User: I have a nanobody and its target, a bacterial adenylyltransferase SoFic-like C-terminal domain-containing protein.

Target: MLDGIIDTVQNTISLITQMKSTMAEVKHGVREKLPKIYSQDLLNHLFNGNHPYTKIEFIVEELGVSRITATKYLEQLVEHGFLTKQKIGRANYYINDPLYELLIAHS

Starting nanobody: EVQLVESGGGLVQPGGSLRLSCAASGFTFEYHYMYWVRQAPGKGLEWVSEIMPYASLTKYPQSVRGRFTISRDNAKNTLYLQMNSLRPEDTAVYYCAKGPPGERYYGDNFDGLVRGQGTLVTVSS

Here is the predicted structure of the unmutated complex.
Amino acid sequence: MLDGIIDTVQNTISLITQMKSTMAEVKHGVREKLPKIYSQDLLNHLFNGNHPYTKIEFIVEELGVSRITATKYLEQLVEHGFLTKQKIGRANYYINDPLYELLIAHS
Amino acid sequence: EVQLVESGGGLVQPGGSLRLSCAASGFTFEYHYMYWVRQAPGKGLEWVSEIMPYASLTKYPQSVRGRFTISRDNAKNTLYLQMNSLRPEDTAVYYCAKGPPGERYYGDNFDGLVRGQGTLVTVSS
């Protein structure tokens, strides 16, 4: 089973490498297109959370902003193609699709 | 107002290659997921490829994976499909397509896609 352990390590390294590259692309895009909302805390929230989606409540809690500000951030990110919005039940979920696809591909 | 104009189709032998282009206007191209879909004679629409707005990830069905490559040039508002190792079953009208704002196409529901007029690809010996 040494080959199985080596494959698992290589898969984990590939995932981490692709996540860093994807985060860099999104960071540059957000900084260029949305400089007023760009922050390292926002990017960290989008990529370092437990899951590839967020909600207004998560932004309020983690970044310490009002619900109005959190909504503005998320809706601007959707408008500029950085997130997609999906209604599940009665709640709106904001999907980090590049991260979602990387997690699925390495699962 | 949204316009998608495909070009680059033609007659090609099996094993050959073609590169399709799609000129987009009337919307902010770089903010949108873009797609190629195709329709073989007498058949329904089939999803062929998806590319994210910032071009870091692409998706393909198994039928074309490894043979087709979607790409985009956001500065030129142009979408591309490089088709290699073409087969007779790839014969179809190929459409460039735009999804709804802030949403992503899932499954086989094509109602939300805005398509161009298409370009015909015929693969025959």
């Amino acid at each position: 089973m040494l080959d199985g352990i080596i494959d698992t390590v290589q898969n984990t390294i590939s995932l981490i490498t692709q996540m860093k590259s994807t985060m860099a692309e999104v960071k540059h895009g957000v900084r260029e297109k949305l400089p007023k909302i760009y922050s390292q805390d926002l990017l960290n929230h989008l990529f370092n959370g437990n899951h590839p989606y967020t909600k207004i409540e998560f932004i309020v809690e983690e970044l310490g902003v009002s619900r109005i500000t959190a909504t503005k951030y998320l809706e601007q990110l959707v408008e500029h193609g950085f997130l997609t919005k999906q209604k599940i039940g009665r709640a709106n979920y904001y999907i980090n699709d590049p991260l979602y696809e990387l997690l699925i591909a390495h699962s | 107002e949204v316009q998608l104009v495909e070009s680059g189709g033609g007659l090609v032998q099996p094993g050959g290659s073609l590169r399709l282009s799609c000129a987009a206007s009337g919307f902010t191209f770089e903010y949108h997921y873009m797609y190629w879909v195709r329709q073989a004679p007498g058949k329904g629409l089939e999803w062929v490829s998806e590319i994210m707005p910032y071009a870091s990830l692409t998706k393909y069905p198994q039928s074309v994976r490894g043979r087709f490559t979607i790409s985009r040039d956001n500065a030129k508002n142009t979408l591309y499909l490089q088709m290699n190792s073409l087969r007779p079953e790839d014969t179809a009208v190929y459409y460039c397509a735009k999804g709804p704002p802030g949403e992503r196409y899932y499954g086989d529901n094509f109602d939300g896609l805005v398509r161009g007029q298409g370009t015909l690809v015929t693969v025959s010996s």

Where do they meet?

Model: With each chain numbered sequentially, not by an antibody scheme, the binder's CDR1 reaches target K33, H80, T84 and D97. CDR2 covers the target loop at G81 and F82 and helical residues including E25, P98 and E101. CDR3 meets the target's strand at K85 and its acidic pair, D97 and E101. All structures and binding outcomes here are computed, not measured.

User: Does S56I with D108G give better affinity than the starting design has?

Model: Yes, predicted affinity is better. In CDR2, serine's hydrogen bond to target E25 gives way to isoleucine resting against target P98, whose ring suits a nonpolar neighbour. Binder position 108, in CDR3, makes no lasting contact either way. Neither change can be credited alone, and both carry forward.

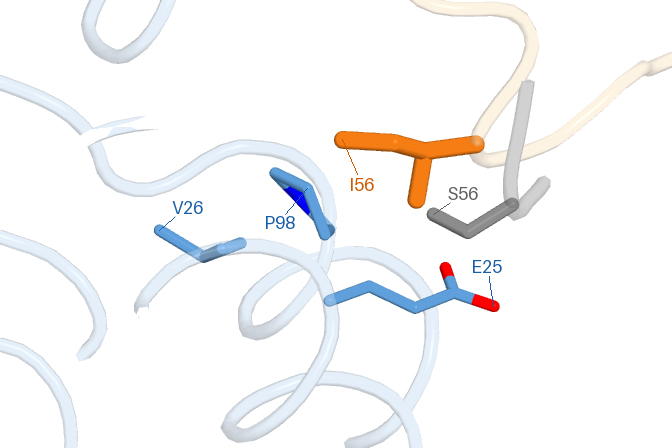
S56I, with the old side chain in gray, the new one in orange, and target E25, V26 and P98 in blue. These views use one predicted model apiece and draw its polar contacts as dashes; only those that persist from model to model count as bonds in the text.

User: How does I56S with E103R alter the interaction?

Model: The predicted interaction is greatly diminished relative to the best design so far, and the mutant has no reliable placement. Binder I56 had covered target P98, while E103 in CDR3 only grazed target T84 and K85. Arginine might be repelled by that lysine, but its effect is entangled with the loss of isoleucine.

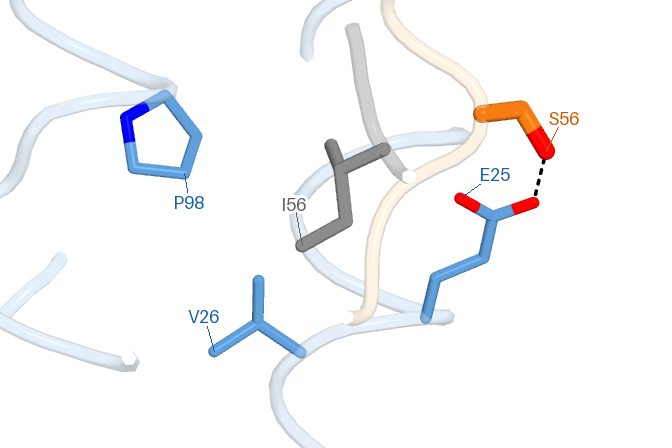
I56S beside target E25, V26 and P98.

User: Does Y54F with L57Y weaken or strengthen the association?

Model: It is predicted to weaken it sharply. In CDR2, Y54 had hydrogen-bonded to the target's H80 backbone and leaned on its F82, while L57 lay against target P98 and E101. Phenylalanine lacks the hydroxyl, and tyrosine may be too bulky at 57, but there is no trustworthy mutant structure to check either idea.

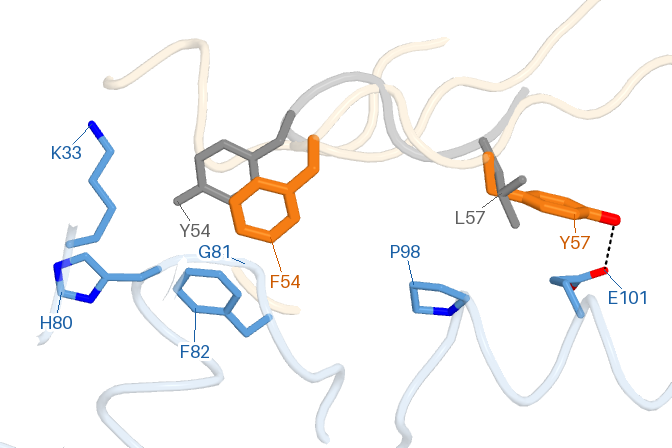
Y54F and L57Y with target H80, G81, F82, P98 and E101.

User: Is R104Y an improvement or a regression?

Model: A large predicted regression, with no convincing bound arrangement. R104 in CDR3 had formed salt bridges with both target D97 and E101. Tyrosine cannot supply that charge, and this single change suggests that the acidic pair needs a positive partner here.

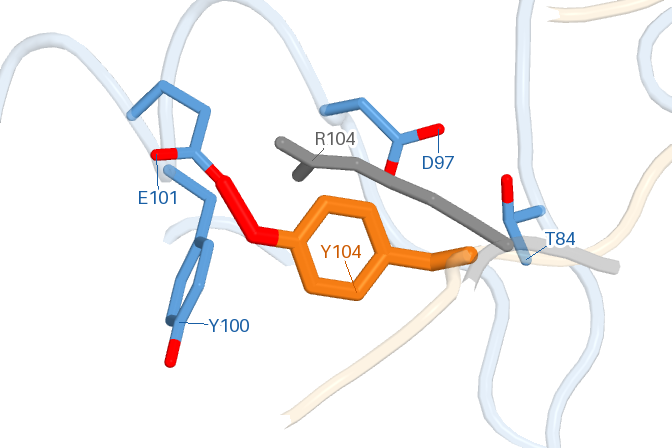
R104Y among target T84, D97, Y100 and E101.

User: What happens when the binder carries P53H?

Model: Binding is expected to deteriorate badly. The CDR2 proline sat against target G81. Histidine adds contact with target F82 and hydrogen bonds to the H80 and G81 backbone, but binder Y54 loses its own backbone bond, and binder M52 and L57 lose contact with target D97 and P98, respectively. The larger ring seems to unsettle its neighbours.

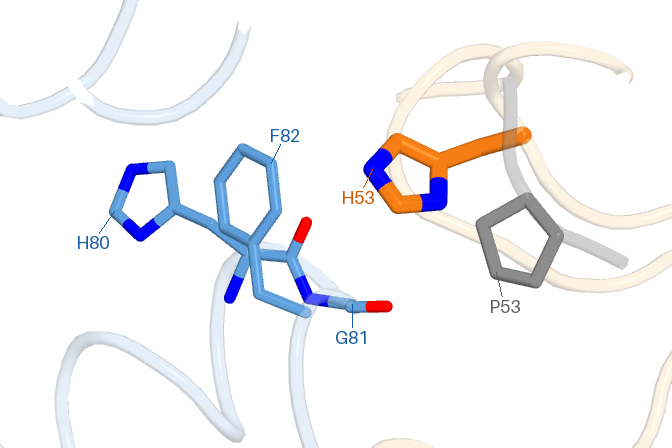
P53H next to target H80, G81 and F82.

User: Quick question: does G102L with Y106S make it bind better?

Model: No, modelled binding is far worse, and the mutant's placement is uncertain. In CDR3, G102 had made a backbone-to-backbone hydrogen bond with target K85, and Y106 a hydrogen bond to target D97. Leucine may crowd that close approach, while serine is probably too short to reach the aspartate.

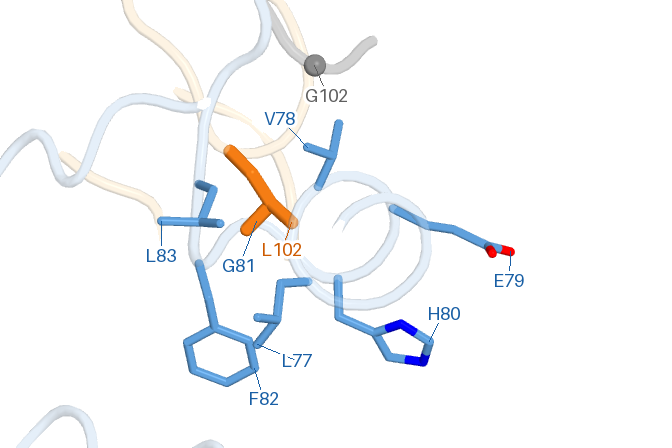
G102L, with the mutant laid onto the earlier design's pose, near target residues L77 through L83.

User: Does A55V with G99T give better affinity than the best design so far?

Model: Yes, computed affinity is better. A55 in CDR2 had no stable contact, whereas valine reaches target E25 and P98, plausibly filling a gap. Position 99 in CDR3 has no consistent partner before or after. Elsewhere, binder M52 gains contact with target E101, Y54 with target G81 and Y106 with target T84, while binder I56 leaves target P98 and L57 leaves target E101. Both changes are kept, their separate contributions unknown.

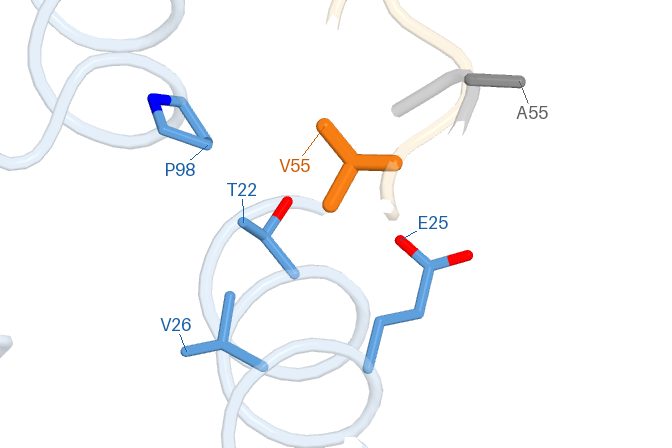
A55V, with the old binder laid onto the new pose, near target T22, E25, V26 and P98.

User: How does Y106H alter the interaction?

Model: It leaves the predicted interaction essentially unaltered. Tyrosine hydrogen-bonded to target T84 and D97, and histidine bonds to target Q86 instead. Those particular bonds appear replaceable, but with nothing gained, binder Y106 stays.

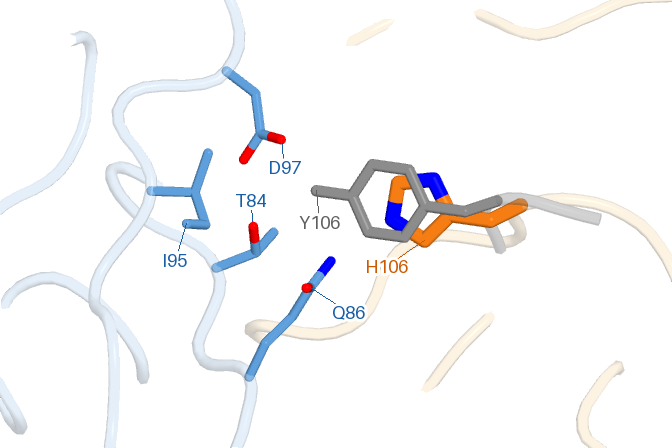
Y106H with target T84, Q86, I95 and D97.

User: Does P53L with L57V weaken or strengthen the association?

Model: Neither, by prediction, so they are not adopted. Leucine rests on target G81 as proline did. The shorter valine at binder position 57 gives up target P98 and just brushes E101, while binder V55 picks up target T22. Proline thus seems not to be essential at 53.

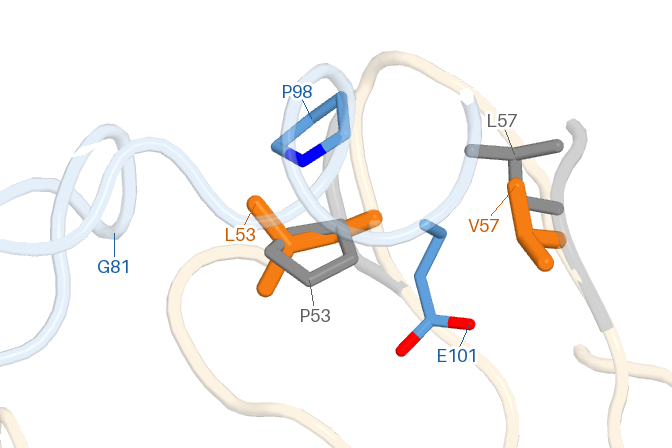
P53L and L57V beside target G81, P98 and E101.

User: Is M52F an improvement or a regression?

Model: A predicted improvement, and it joins the best design so far. Phenylalanine in CDR2 touches the same target residues as methionine, D97, P98 and E101, but its flat, rigid ring may fit better over the proline. Binder I56 also gains packing and a backbone hydrogen bond with target E25, although P53 eases away from target G81 and Y106 from target Q86.

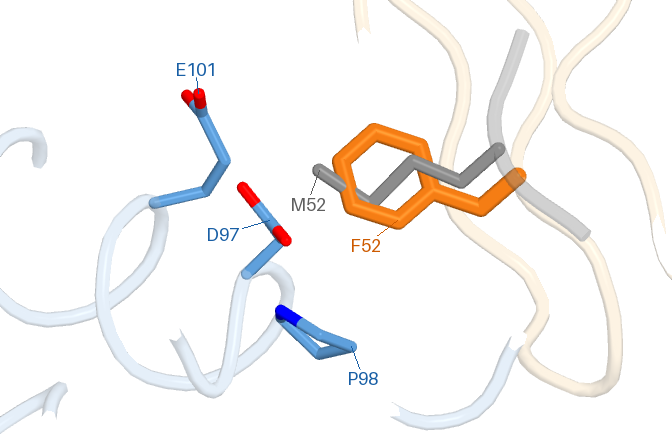
M52F against target D97, P98 and E101.

User: What happens to binding with V55Y and I56V?

Model: It is predicted to deteriorate. Tyrosine keeps valine's contact with target P98 but trades target E25 for V26. Binder position 56 loses both its packing and its backbone bond with target E25. Letting go of that glutamate may outweigh the new contacts of binder Y54 and Y106 with target H80 and Y100.

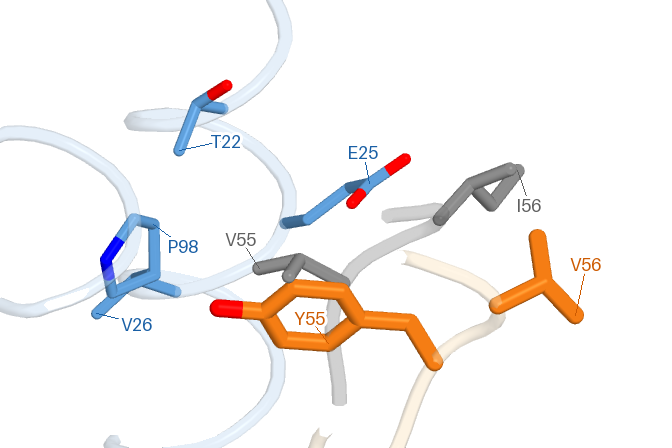
V55Y and I56V near target T22, E25, V26 and P98.

User: Does E30Y with P53Q give better affinity?

Model: No, predicted affinity is far poorer. In CDR1, tyrosine replaces a salt bridge to target K33 with simple packing. Glutamine hydrogen-bonds to the backbone of target G81, which proline only skimmed, and binder I56 loses its packing against target E25. As with P53H, an added polar contact at 53 accompanies a setback, though here either change could be responsible.

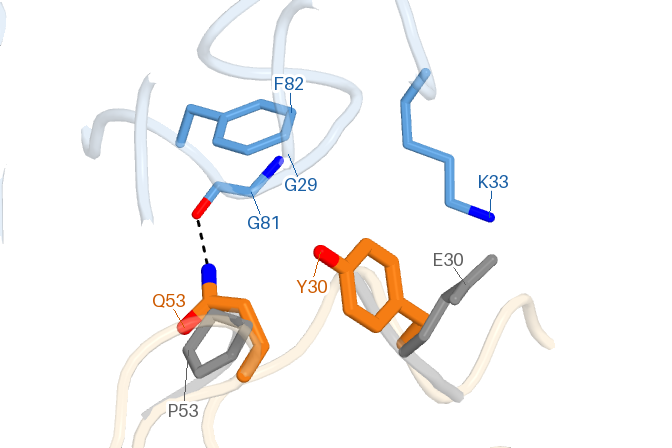
E30Y and P53Q with target G29, K33, G81 and F82.

User: How does Y31D alter the interaction?

Model: Its modelled strength is about the same, so Y31 remains in CDR1. Aspartate still touches target H80 and adds a salt bridge to target K33, and binder G102 gains a backbone bond with target V78. These gains may be offset as binder Y33 loses target D97 and Y54 loses its bond to the target's H80 backbone.

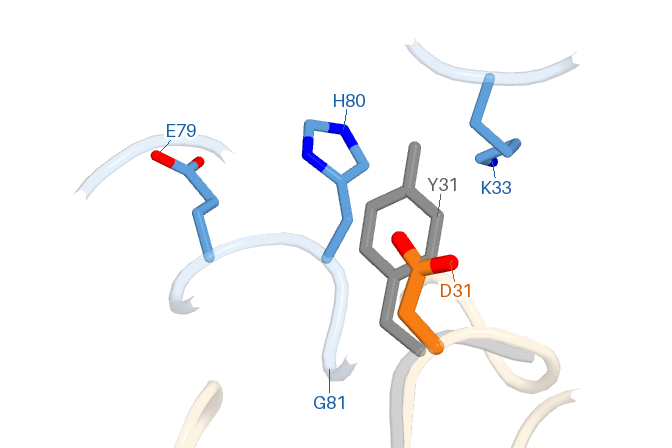
Y31D beside target K33, E79, H80 and G81.

User: Does I56K with Y106S weaken or strengthen the association?

Model: It is predicted to do neither, and the pair is set aside. Lysine keeps isoleucine's packing and backbone bond with target E25. Serine drops tyrosine's hydrogen bonds to target T84 and D97 with no evident net cost. That points toward G102L as the trouble in the earlier pairing with Y106S, although the surrounding sequence differs.

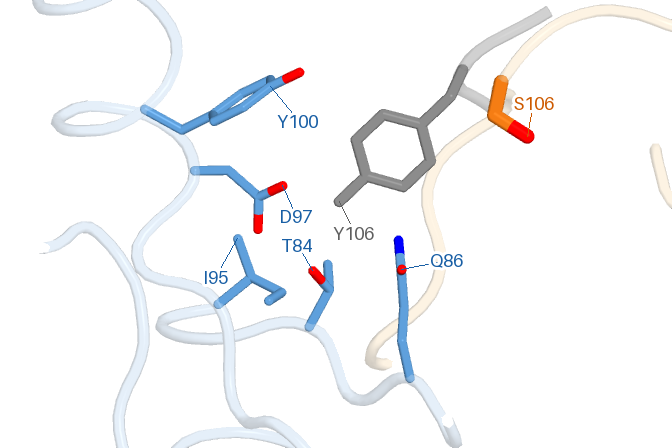
Y106S with target T84, Q86, I95, D97 and Y100.

User: Is F52Y with D111G an improvement or a regression?

Model: A regression in predicted binding. Tyrosine holds on to target D97 and P98 but loses E101, and binder Y33 no longer hydrogen-bonds to target D97. The added hydroxyl may fit poorly. Position 111 in CDR3 makes no lasting contact in either form, but glycine there could affect the loop's shape.

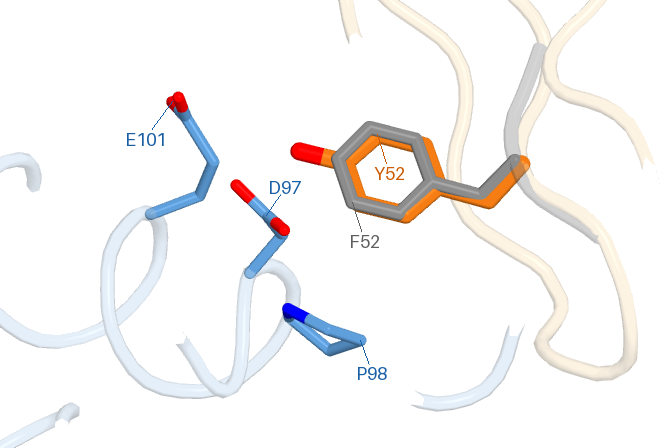
F52Y near target D97, P98 and E101.

User: What happens when the binder carries F52L and Y106R?

Model: Binding is expected to deteriorate. Leucine retains target D97 and P98 but misses E101, and binder I56 detaches from target E25. Arginine keeps the hydrogen bond to target T84 and makes a salt bridge with D97, which apparently fails to make up for losing the ring at binder position 52.

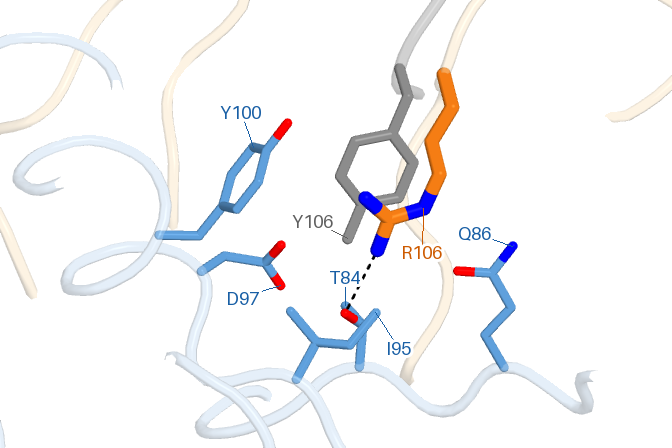
Y106R among target T84, Q86, I95, D97 and Y100.

User: Does Y33R with G102L make it bind better?

Model: No, predicted binding is much worse. Y33 in CDR1 lay against target T84 and hydrogen-bonded to D97. Arginine forms salt bridges with target D97 and E101, but binder R104 loses its packing on both, so the arginines may be competing for space. Leucine touches target K85 without the backbone bond that glycine made, another possible cost.

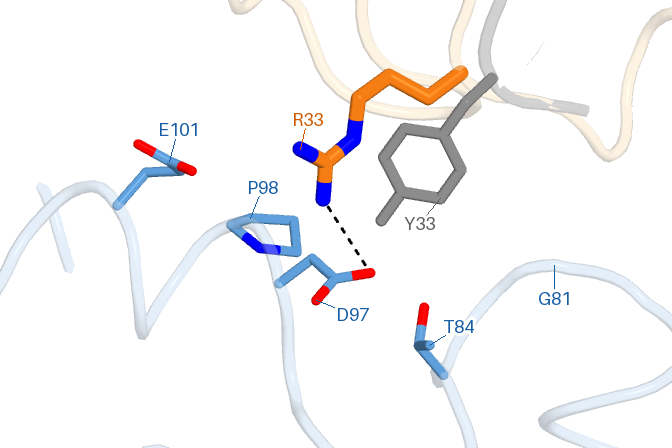
Y33R with target G81, T84, D97, P98 and E101.

User: Does E30M with Y31S give better affinity?

Model: No, computed affinity is about equal, and neither change is kept. Methionine lies against target K33 without the salt bridge, and serine still touches target H80. Binder G102 shifts its backbone bond from target K85 to V78, and binder Y33 loses target D97. Neither the charge at binder position 30 nor the ring at 31 looks indispensable.

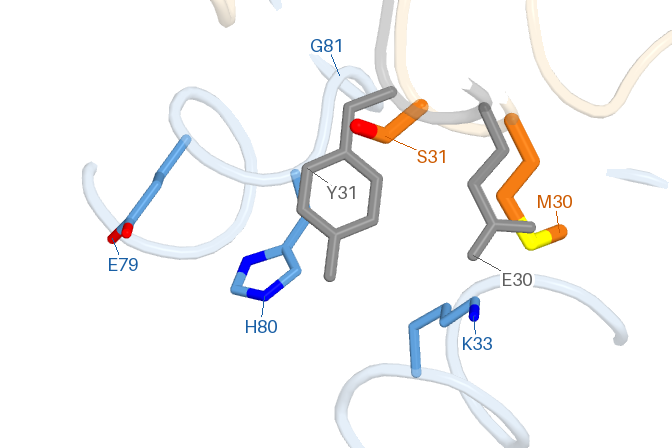
Y31S and E30M beside target K33, E79, H80 and G81.

User: How does F52S with K59I alter the interaction?

Model: The predicted interaction is greatly diminished. Serine loses phenylalanine's contacts with target D97, P98 and E101. Isoleucine, also in CDR2, still touches target E101 but cannot form lysine's salt bridge, and binder V55 comes away from target E25 and P98. Lost packing and lost charge pairing could both contribute.

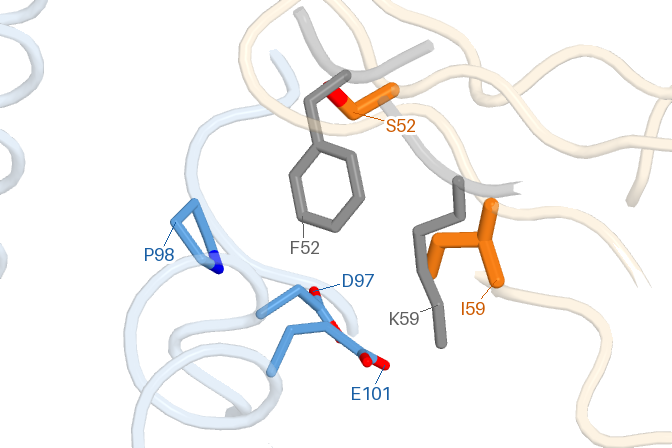
F52S and K59I near target D97, P98 and E101.

User: Which design comes out best overall?

Model: The one carrying M52F, A55V, S56I, G99T and D108G. Its predicted binding is far better than the starting design's, and its interface is modelled with confidence.

Final nanobody: EVQLVESGGGLVQPGGSLRLSCAASGFTFEYHYMYWVRQAPGKGLEWVSEIFPYVILTKYPQSVRGRFTISRDNAKNTLYLQMNSLRPEDTAVYYCAKTPPGERYYGGNFDGLVRGQGTLVTVSS

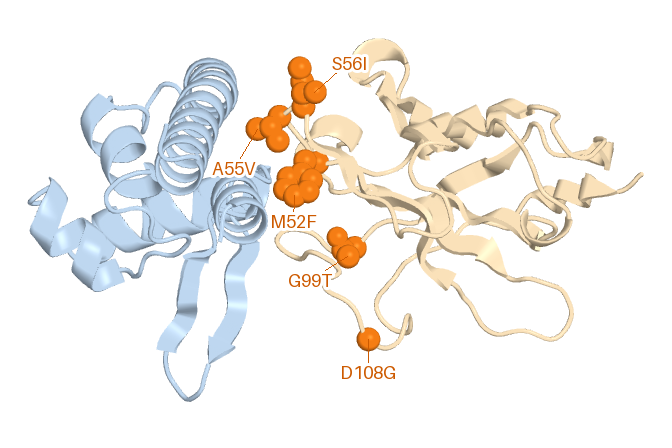
The whole final complex, with the target in pale blue, the binder in pale orange, and side chains that differ from the start as orange spheres.

User: What does this target want from a binder?

Model: The predictions favor nonpolar packing around target P98, with positive charge facing target D97 and E101. On the binder, that means phenylalanine at 52, valine at 55, a modest aliphatic residue at 57, arginine at 104 and probably lysine at 59. The evidence is cleanest for 52 and 104, each of which was changed alone.

Around that core, they favor keeping binder Y33 against target T84 and D97, Y54 at the target's H80 backbone, and G102 close to the target's strand, though these inferences come from paired changes. Isoleucine or lysine at binder position 56 can engage target E25. Binder positions 30, 31 and 106 appear more forgiving, and 53 accepts proline or leucine.

The predictions argue against histidine and perhaps glutamine at 53, bulky side chains at 55, 57 or 102, an additional arginine at 33, and replacing F52 or R104. An extra hydrogen bond or salt bridge is not expected to help if it displaces the contacts around it.